Interviewer: The target is a C-type lectin domain-containing protein from Crassostrea gigas: MKKHFYLFIYLVFGTSGISTDCPDNWIRFADSCYLFMTRYPMQWIEAMTFCKTFDAKLAEVETHPEDTFIRHEARVYGAYKESFWIGGNDLISEGKWMWMTSHTPLHYTNWAHGEPSNEFGGEHCMSLLFYTDYHWNDERCKTVLPFICEKETSSPALGMLVG

The starting minibinder is: QVSEIAQELLNIPYDSEDERLDHLIKNSFLLLGFVKSPRSLRKAKKILRIVERYAAAEESEHDAIGEEIEAELEELLAILEEEMQ

The two are predicted to dock like this:
Amino acid sequence: MKKHFYLFIYLVFGTSGISTDCPDNWIRFADSCYLFMTRYPMQWIEAMTFCKTFDAKLAEVETHPEDTFIRHEARVYGAYKESFWIGGNDLISEGKWMWMTSHTPLHYTNWAHGEPSNEFGGEHCMSLLFYTDYHWNDERCKTVLPFICEKETSSPALGMLVG
Amino acid sequence: QVSEIAQELLNIPYDSEDERLDHLIKNSFLLLGFVKSPRSLRKAKKILRIVERYAAAEESEHDAIGEEIEAELEELLAILEEEMQ
């Protein structure tokens, strides 16, 4: 049955863009497209601005399935040598971590052991730390890192099947 | 729109041996984040076309085209600074 399901999607939308419905260089998971940007590492605020040019945000990891996907891809793109910025921060109030774009507190968490530490009093931005198997870390916001953008797909998978 | 310019800029082939192109593209992305007016949008579209021309050109042309991109980026920055007044 899976083959007929994917054939139907293919026939409805043609050969380009239908199976992923994400732009070139972006990877689909559920109803989102993700860009793992290693070519142009940036400070946290610059990375946020970069994502906004695509109508995207720094990734917000809100569920265990999303975390599993992101860490799997981070292992590939970062090769256990590169960490990644994501959208978490405590810039408004120390120790109160929130997602930048949604303005929501963290419900799901996956901090590395002993994190967030705020060791030097300026670690207000969240990264996936390569040597902790991409668990979360608080990091100085001016550190230059690769980063992950997230945006909603233009055509949710369920909508494509019904329509 | 800005997102279409950003995607076209991202699609320019990466060349790890051309640090100048990488700097020009990175600076283009950073300025794109502030583009909101028709005037700044027209300038951003012009910059994209020149960057595409750089990527398609022979190395002997890169100095001249690169200077052209730098000049246009400076003009875009001036437009954005004026608009933020």

Designer: All structures and binding outcomes here are computed predictions rather than measurements.

Interviewer: Is Y14F+K26Y expected to enhance or reduce the binder's affinity?

Designer: To reduce it greatly, so the starting design remains the baseline. Binder Tyr14, in a loop, rests against target Arg39, while Lys26 in helix 2 hydrogen-bonds to the target's Pro41 backbone and touches Met42. The variant has no reliable docking arrangement. Losing the lysine's bond may matter, but the two swaps can't be separated.

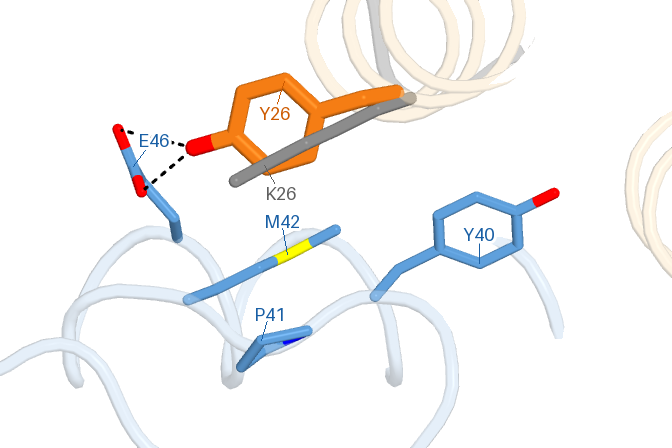
K26Y with target Tyr40, Pro41, Met42 and Glu46, showing the old side chain in gray, the new in orange and target residues in blue. Throughout, dashed lines are the polar contacts of just the one model drawn; only those that persist from model to model count as bonds in the text.

Interviewer: What's the binding outcome of L10K+K26R?

Designer: A large predicted reduction, and both are dropped. Binder Leu10, in helix 1, nestles against target Asn25, Leu35 and Phe54, and its backbone bonds to Arg39. A charge plausibly suits that partly greasy site poorly, though Lys26 changes too and no clear binding mode emerges.

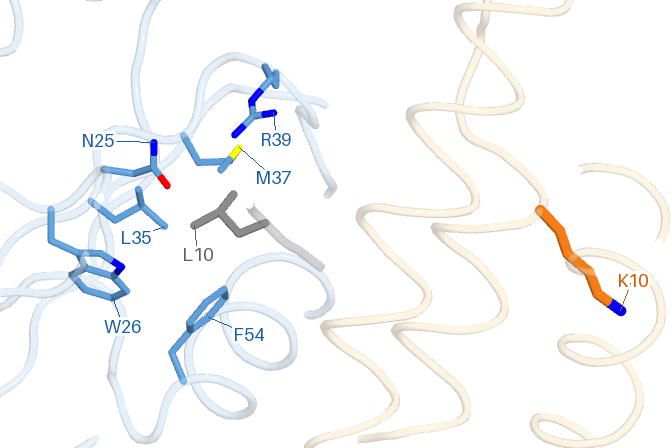
L10K overlaid on the earlier pose, near target Asn25, Leu35, Arg39 and Phe54.

Interviewer: Does L80N undermine or build on what the baseline does?

Designer: It builds on it in the prediction and becomes the baseline. Neither side chain at this helix 4 position steadily contacts the target. Elsewhere, binder Gln7 gains a hydrogen bond to target Asn25, and binder Ser3 loses one to target Asp55. That trade doesn't clearly explain the gain.

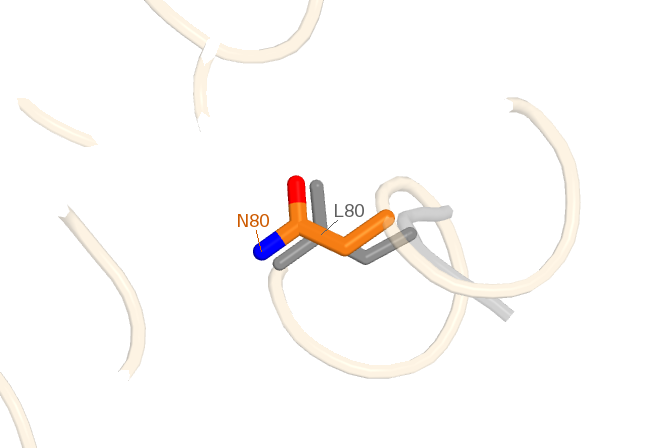
L80N, with no target residue close enough to draw.

Interviewer: Does L10P+F29L make the binder stick better?

Designer: No, predicted binding is far worse, and the baseline stays. Binder Phe29, in helix 2, normally meets an aromatic cluster of target Tyr40, Phe50 and Phe54. The variant can't be placed reliably. Proline may distort helix 1 while removing Leu10's contacts, and leucine may cover the cluster less well than a ring.

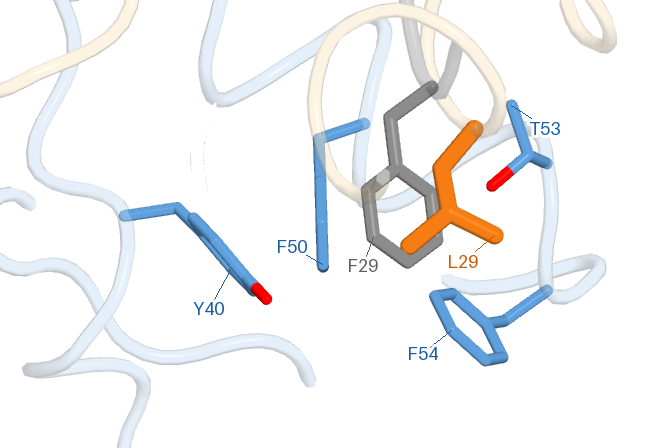
F29L overlaid on the earlier pose, near target Tyr40, Phe50 and Phe54.

Interviewer: Does A6S+D22N weaken or strengthen the association?

Designer: It strengthens the modelled association, and both carry forward. Binder Ser6 keeps alanine's contacts with target Thr53 and Phe54 and adds a hydrogen bond to the Thr53 backbone. Binder Asn22 lies against target Tyr40, as aspartate did. The binder's Tyr14 now reaches that ring too, Ser3 regains its bond, and Gln7 loses its extra one. A small hydroxyl seems well suited to position 6, but neither swap is tested alone.

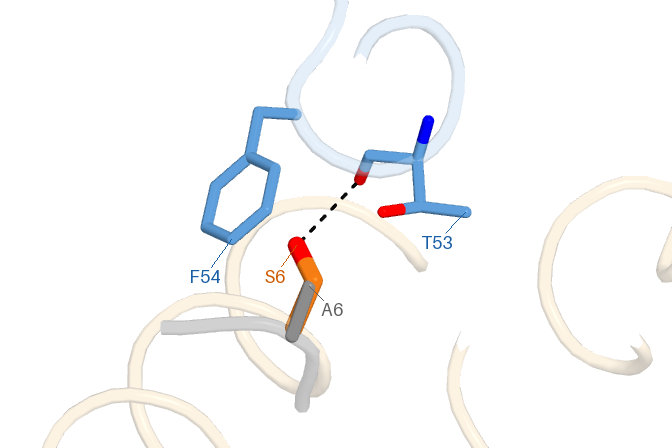
A6S beside target Thr53 and Phe54.

Interviewer: How should L10S+N11H+F29Y+F34I rank against the baseline?

Designer: Far below it in predicted binding, so none is kept. Binder Asn11 only grazes target Asp24 and Asn25, as binder Phe34 does target Thr49, whereas Leu10 and Phe29 are central. Shrinking Leu10 to a polar serine may be costly, but with four swaps and no dependable pose, the cause is uncertain.

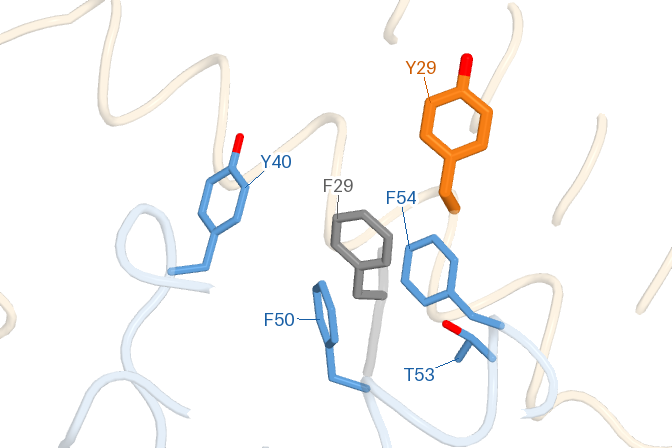
F29Y overlaid on the earlier pose, near target Tyr40, Phe50 and Phe54.

Interviewer: Is S3A+G33S+P38E+K43R expected to raise or lower affinity?

Designer: To lower it, and the baseline holds. Binder Ala3 keeps the backbone bond to target Thr53 and the contact with Phe54, but has no hydroxyl for Asp55. Binder Ser33 sits more firmly against target Thr49 than glycine did, and binder Asn11 gains a bond to target Asn25. The two helix 3 swaps make no lasting contact. The missing hydroxyl is only a candidate cause, since the L80N step improves despite losing that bond.

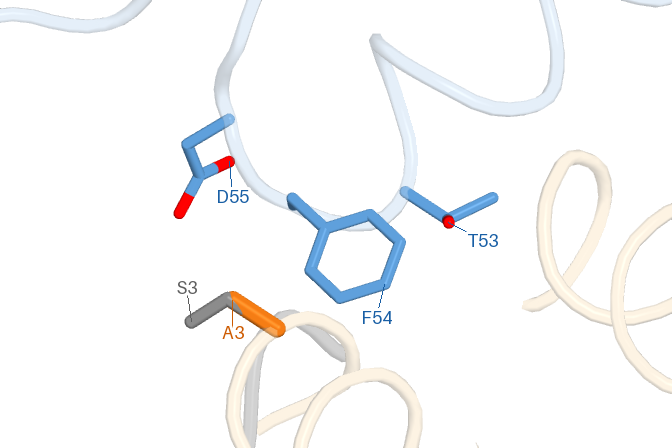
S3A beside target Thr53, Phe54 and Asp55.

Interviewer: What does D15N+F29Y do to binding?

Designer: It gives a predicted improvement and a new baseline. Binder loop position 15 has no steady contact either way. Tyr29 meets target Tyr40, Phe50 and Phe54 just as phenylalanine did, so the contacts leave the gain unexplained. It does suggest that F29Y's earlier poor showing owes more to its companion swaps.

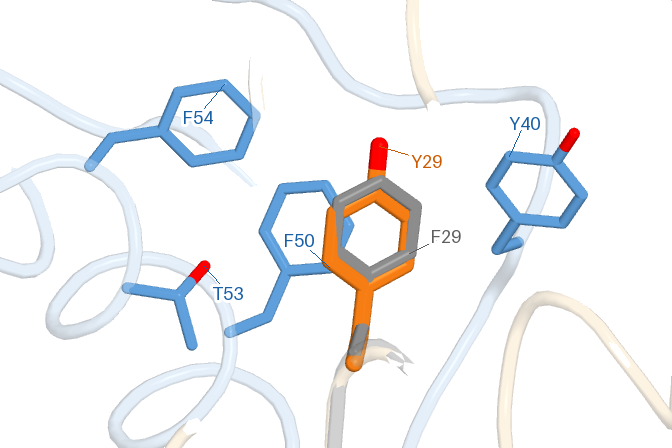
F29Y among target Tyr40, Phe50, Thr53 and Phe54.

Interviewer: Does Q1N+Y14Q+Y29F+L32V undermine the baseline or add to it?

Designer: It badly undermines predicted binding and is discarded. Binder Gln14 still touches target Arg39, but loses tyrosine's bond to that backbone and its contact with Tyr40. Binder Val32 only brushes target Thr53, where leucine fitted closely. Position 29 keeps its partners, and position 1 has none. Elsewhere, binder Phe34 gains target Thr49, while binder Gln7 and Asn22 lose target Pro23 and Tyr40, respectively. Thinner packing overall may be responsible.

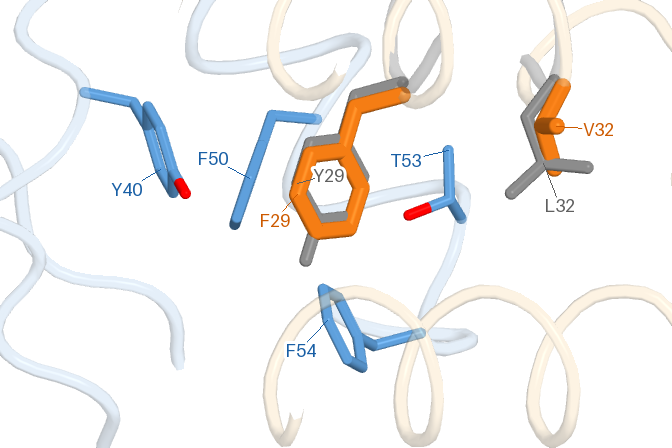
Y29F+L32V with target Tyr40, Phe50, Thr53 and Phe54.

Interviewer: Does the binder hold on better with Y29L+L30N?

Designer: No, it is predicted to bind far worse, so we keep the baseline. These helix 2 swaps remove the ring facing the target's aromatic cluster and the leucine lying against target Glu46 and Thr49. No trustworthy pose results, perhaps because too much nonpolar surface is gone.

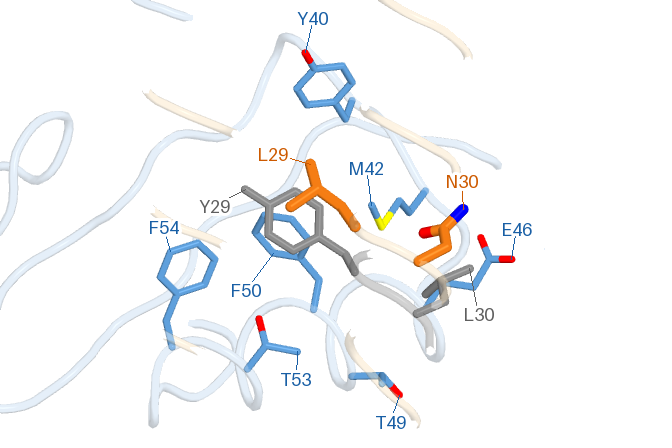
Y29L+L30N with target Tyr40, Glu46, Thr49, Phe50 and Phe54.

Interviewer: Does E52K+D63E loosen or tighten the association?

Designer: Neither, as modelled, and the pair isn't adopted. These binder positions, in helices 3 and 4, have no stable target contact before or after, which may be why even a charge reversal is tolerated.

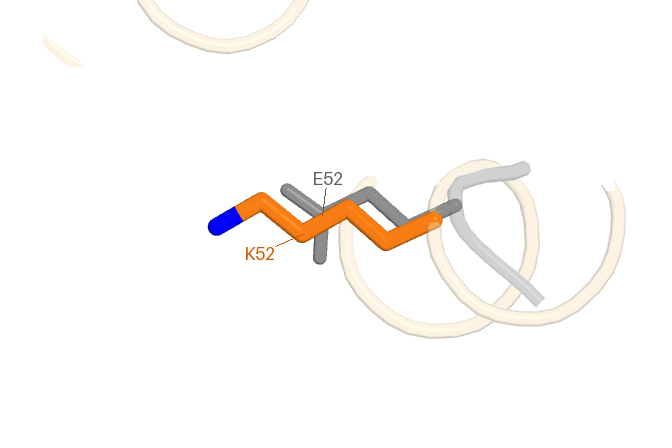
E52K, with no target residue within drawing range.

Interviewer: Where does L10M+K26F rank?

Designer: Far below the baseline in computed binding, and it is set aside. The variant finds no convincing placement. Methionine is hydrophobic but shaped differently from binder Leu10, and phenylalanine's side chain can't donate Lys26's bond to target Pro41. Either could be at fault.

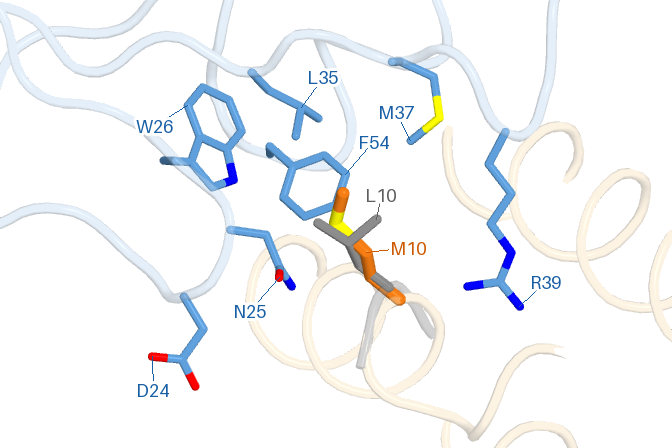
L10M with target Asn25, Leu35, Arg39 and Phe54.

Interviewer: Should we expect Q7H+L32A to enhance or reduce affinity?

Designer: Expect a sharp reduction, leaving the baseline unchanged. Binder Gln7 hydrogen-bonds to the target's Asp24 backbone and to Trp26. Histidine leans on target Pro23, Trp26 and Phe54 but makes neither bond. Binder Ala32 loses contact with target Thr53, and the binder shifts. Glutamine's flexible amide, both donor and acceptor, may be hard to replace, though the alanine could contribute.

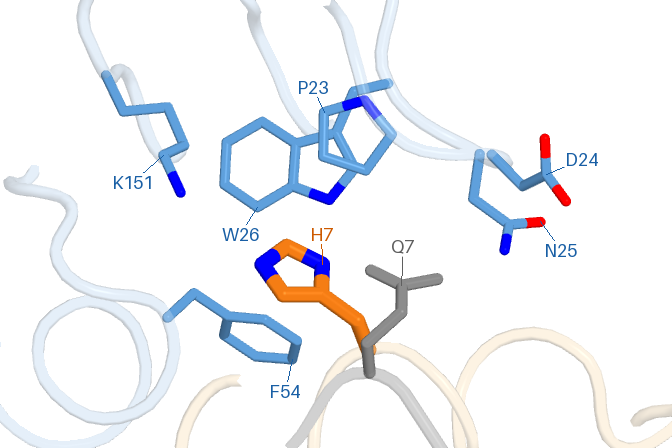
Q7H with target Pro23, Asp24, Trp26 and Phe54.

Interviewer: What's the outcome of R20F?

Designer: A large drop in predicted binding, so Arg20 stays. Neither residue at this helix 2 position holds a target contact, yet the pose moves. Binder Gln7 loses its contact with target Pro23, and binder Lys26 its bond to target Pro41. The effect looks indirect, perhaps through how the binder's helices sit together.

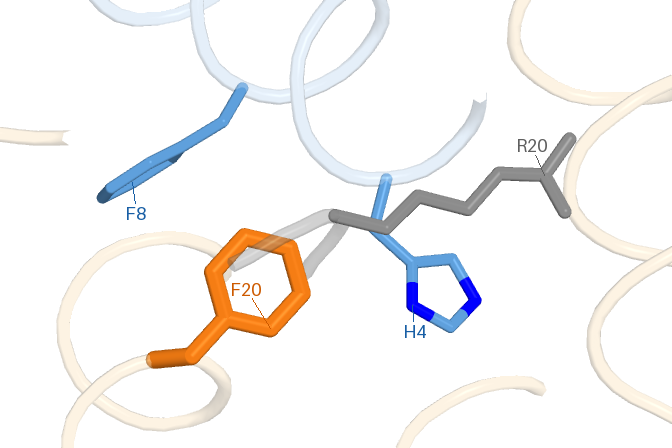
R20F with the old binder overlaid on the new pose, near target His4 and Phe8.

Interviewer: Does L21F erode or extend what the baseline achieves?

Designer: It keeps pace in the prediction and isn't carried forward. Although next to binder Arg20, this position appears to tolerate a ring, and neither leucine nor phenylalanine steadily engages the target.

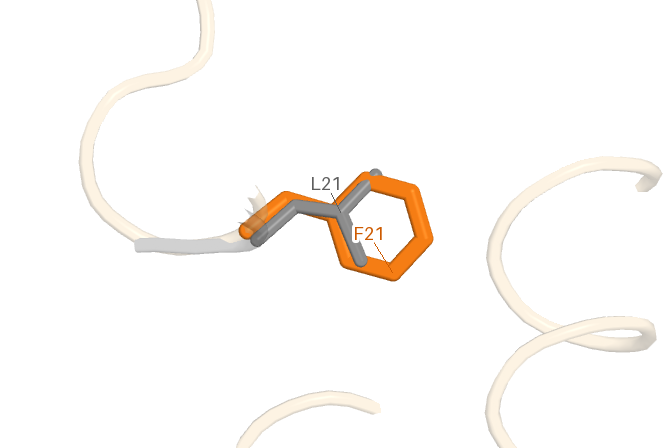
L21F, with no target residue near enough to show.

Interviewer: Does N22F+K26R make the binder stick better?

Designer: No, modelled binding is much worse, and both are dropped. Binder Phe22 still meets target Tyr40, but binder Tyr14 no longer does. Arg26 keeps the contact with target Met42 and trades the Pro41 backbone bond for a salt bridge to Glu46. The new bridge apparently doesn't make up for what the pair disturbs.

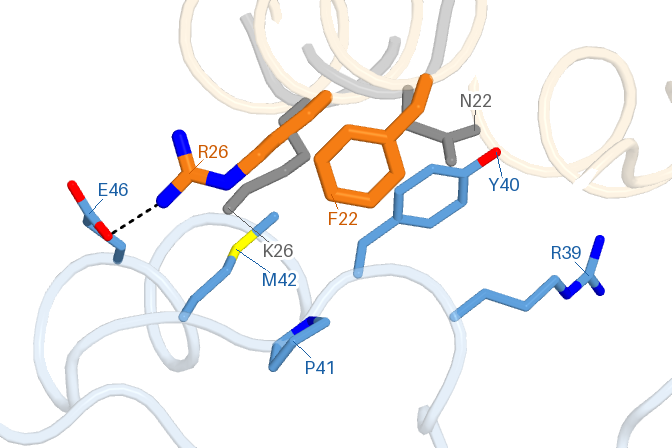
N22F+K26R with target Tyr40, Pro41, Met42 and Glu46.

Interviewer: Does H23E+N27Q+L32M+L77Q weaken or strengthen the association?

Designer: It is predicted to strengthen it, and all four join the baseline. Binder positions 23 and 27 in helix 2 and 77 in helix 4 have no consistent target contact either way. Met32 only skims target Thr53, making less contact than leucine did. The contacts don't account for this gain.

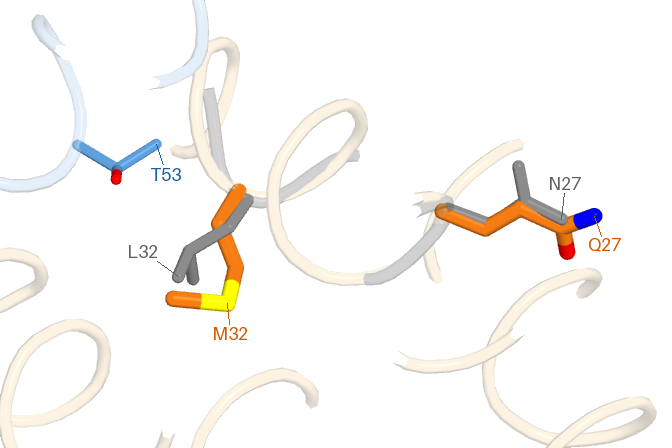
N27Q+L32M with target Thr53.

Interviewer: Which design comes out best overall?

Designer: The one carrying A6S+D15N+D22N+H23E+N27Q+F29Y+L32M+L77Q+L80N. It is predicted to bind far better than the start, with a confidently modelled interface: QVSEISQELLNIPYNSEDERLNELIKQSYLLMGFVKSPRSLRKAKKILRIVERYAAAEESEHDAIGEEIEAELEELQAINEEEMQ

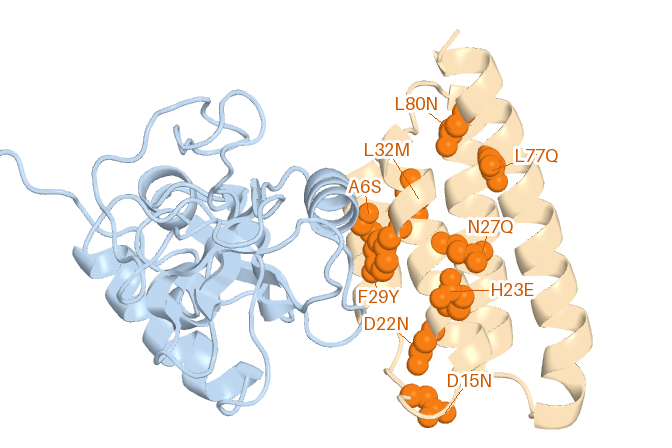
The final complex, with the target pale blue, the binder pale orange and side chains that differ from the start as orange spheres.

Interviewer: What does this target want from a binder?

Designer: The predictions favor a nonpolar center edged with hydrogen bonds. That means an aromatic ring at binder position 29, tyrosine in the best design, against target Tyr40, Phe50 and Phe54. It also means binder Leu10 against target Leu35 and Phe54, and binder Leu30 along target Met42, Glu46 and Thr49.

Around these, they favor small hydroxyls at binder positions 3 and 6 for target Asp55 and Thr53, glutamine at 7 for target Asp24 and Trp26, tyrosine at 14 for target Arg39 and Tyr40, and lysine at 26 for the target's Pro41 backbone.

They disfavor steps that replace binder Gln7, Leu10, Tyr14 or Lys26, remove the ring at 29 or shorten position 32, though that evidence comes from combined swaps. Positions without direct contact count too: the predictions favor asparagine over leucine at binder position 80, and arginine over phenylalanine at 20.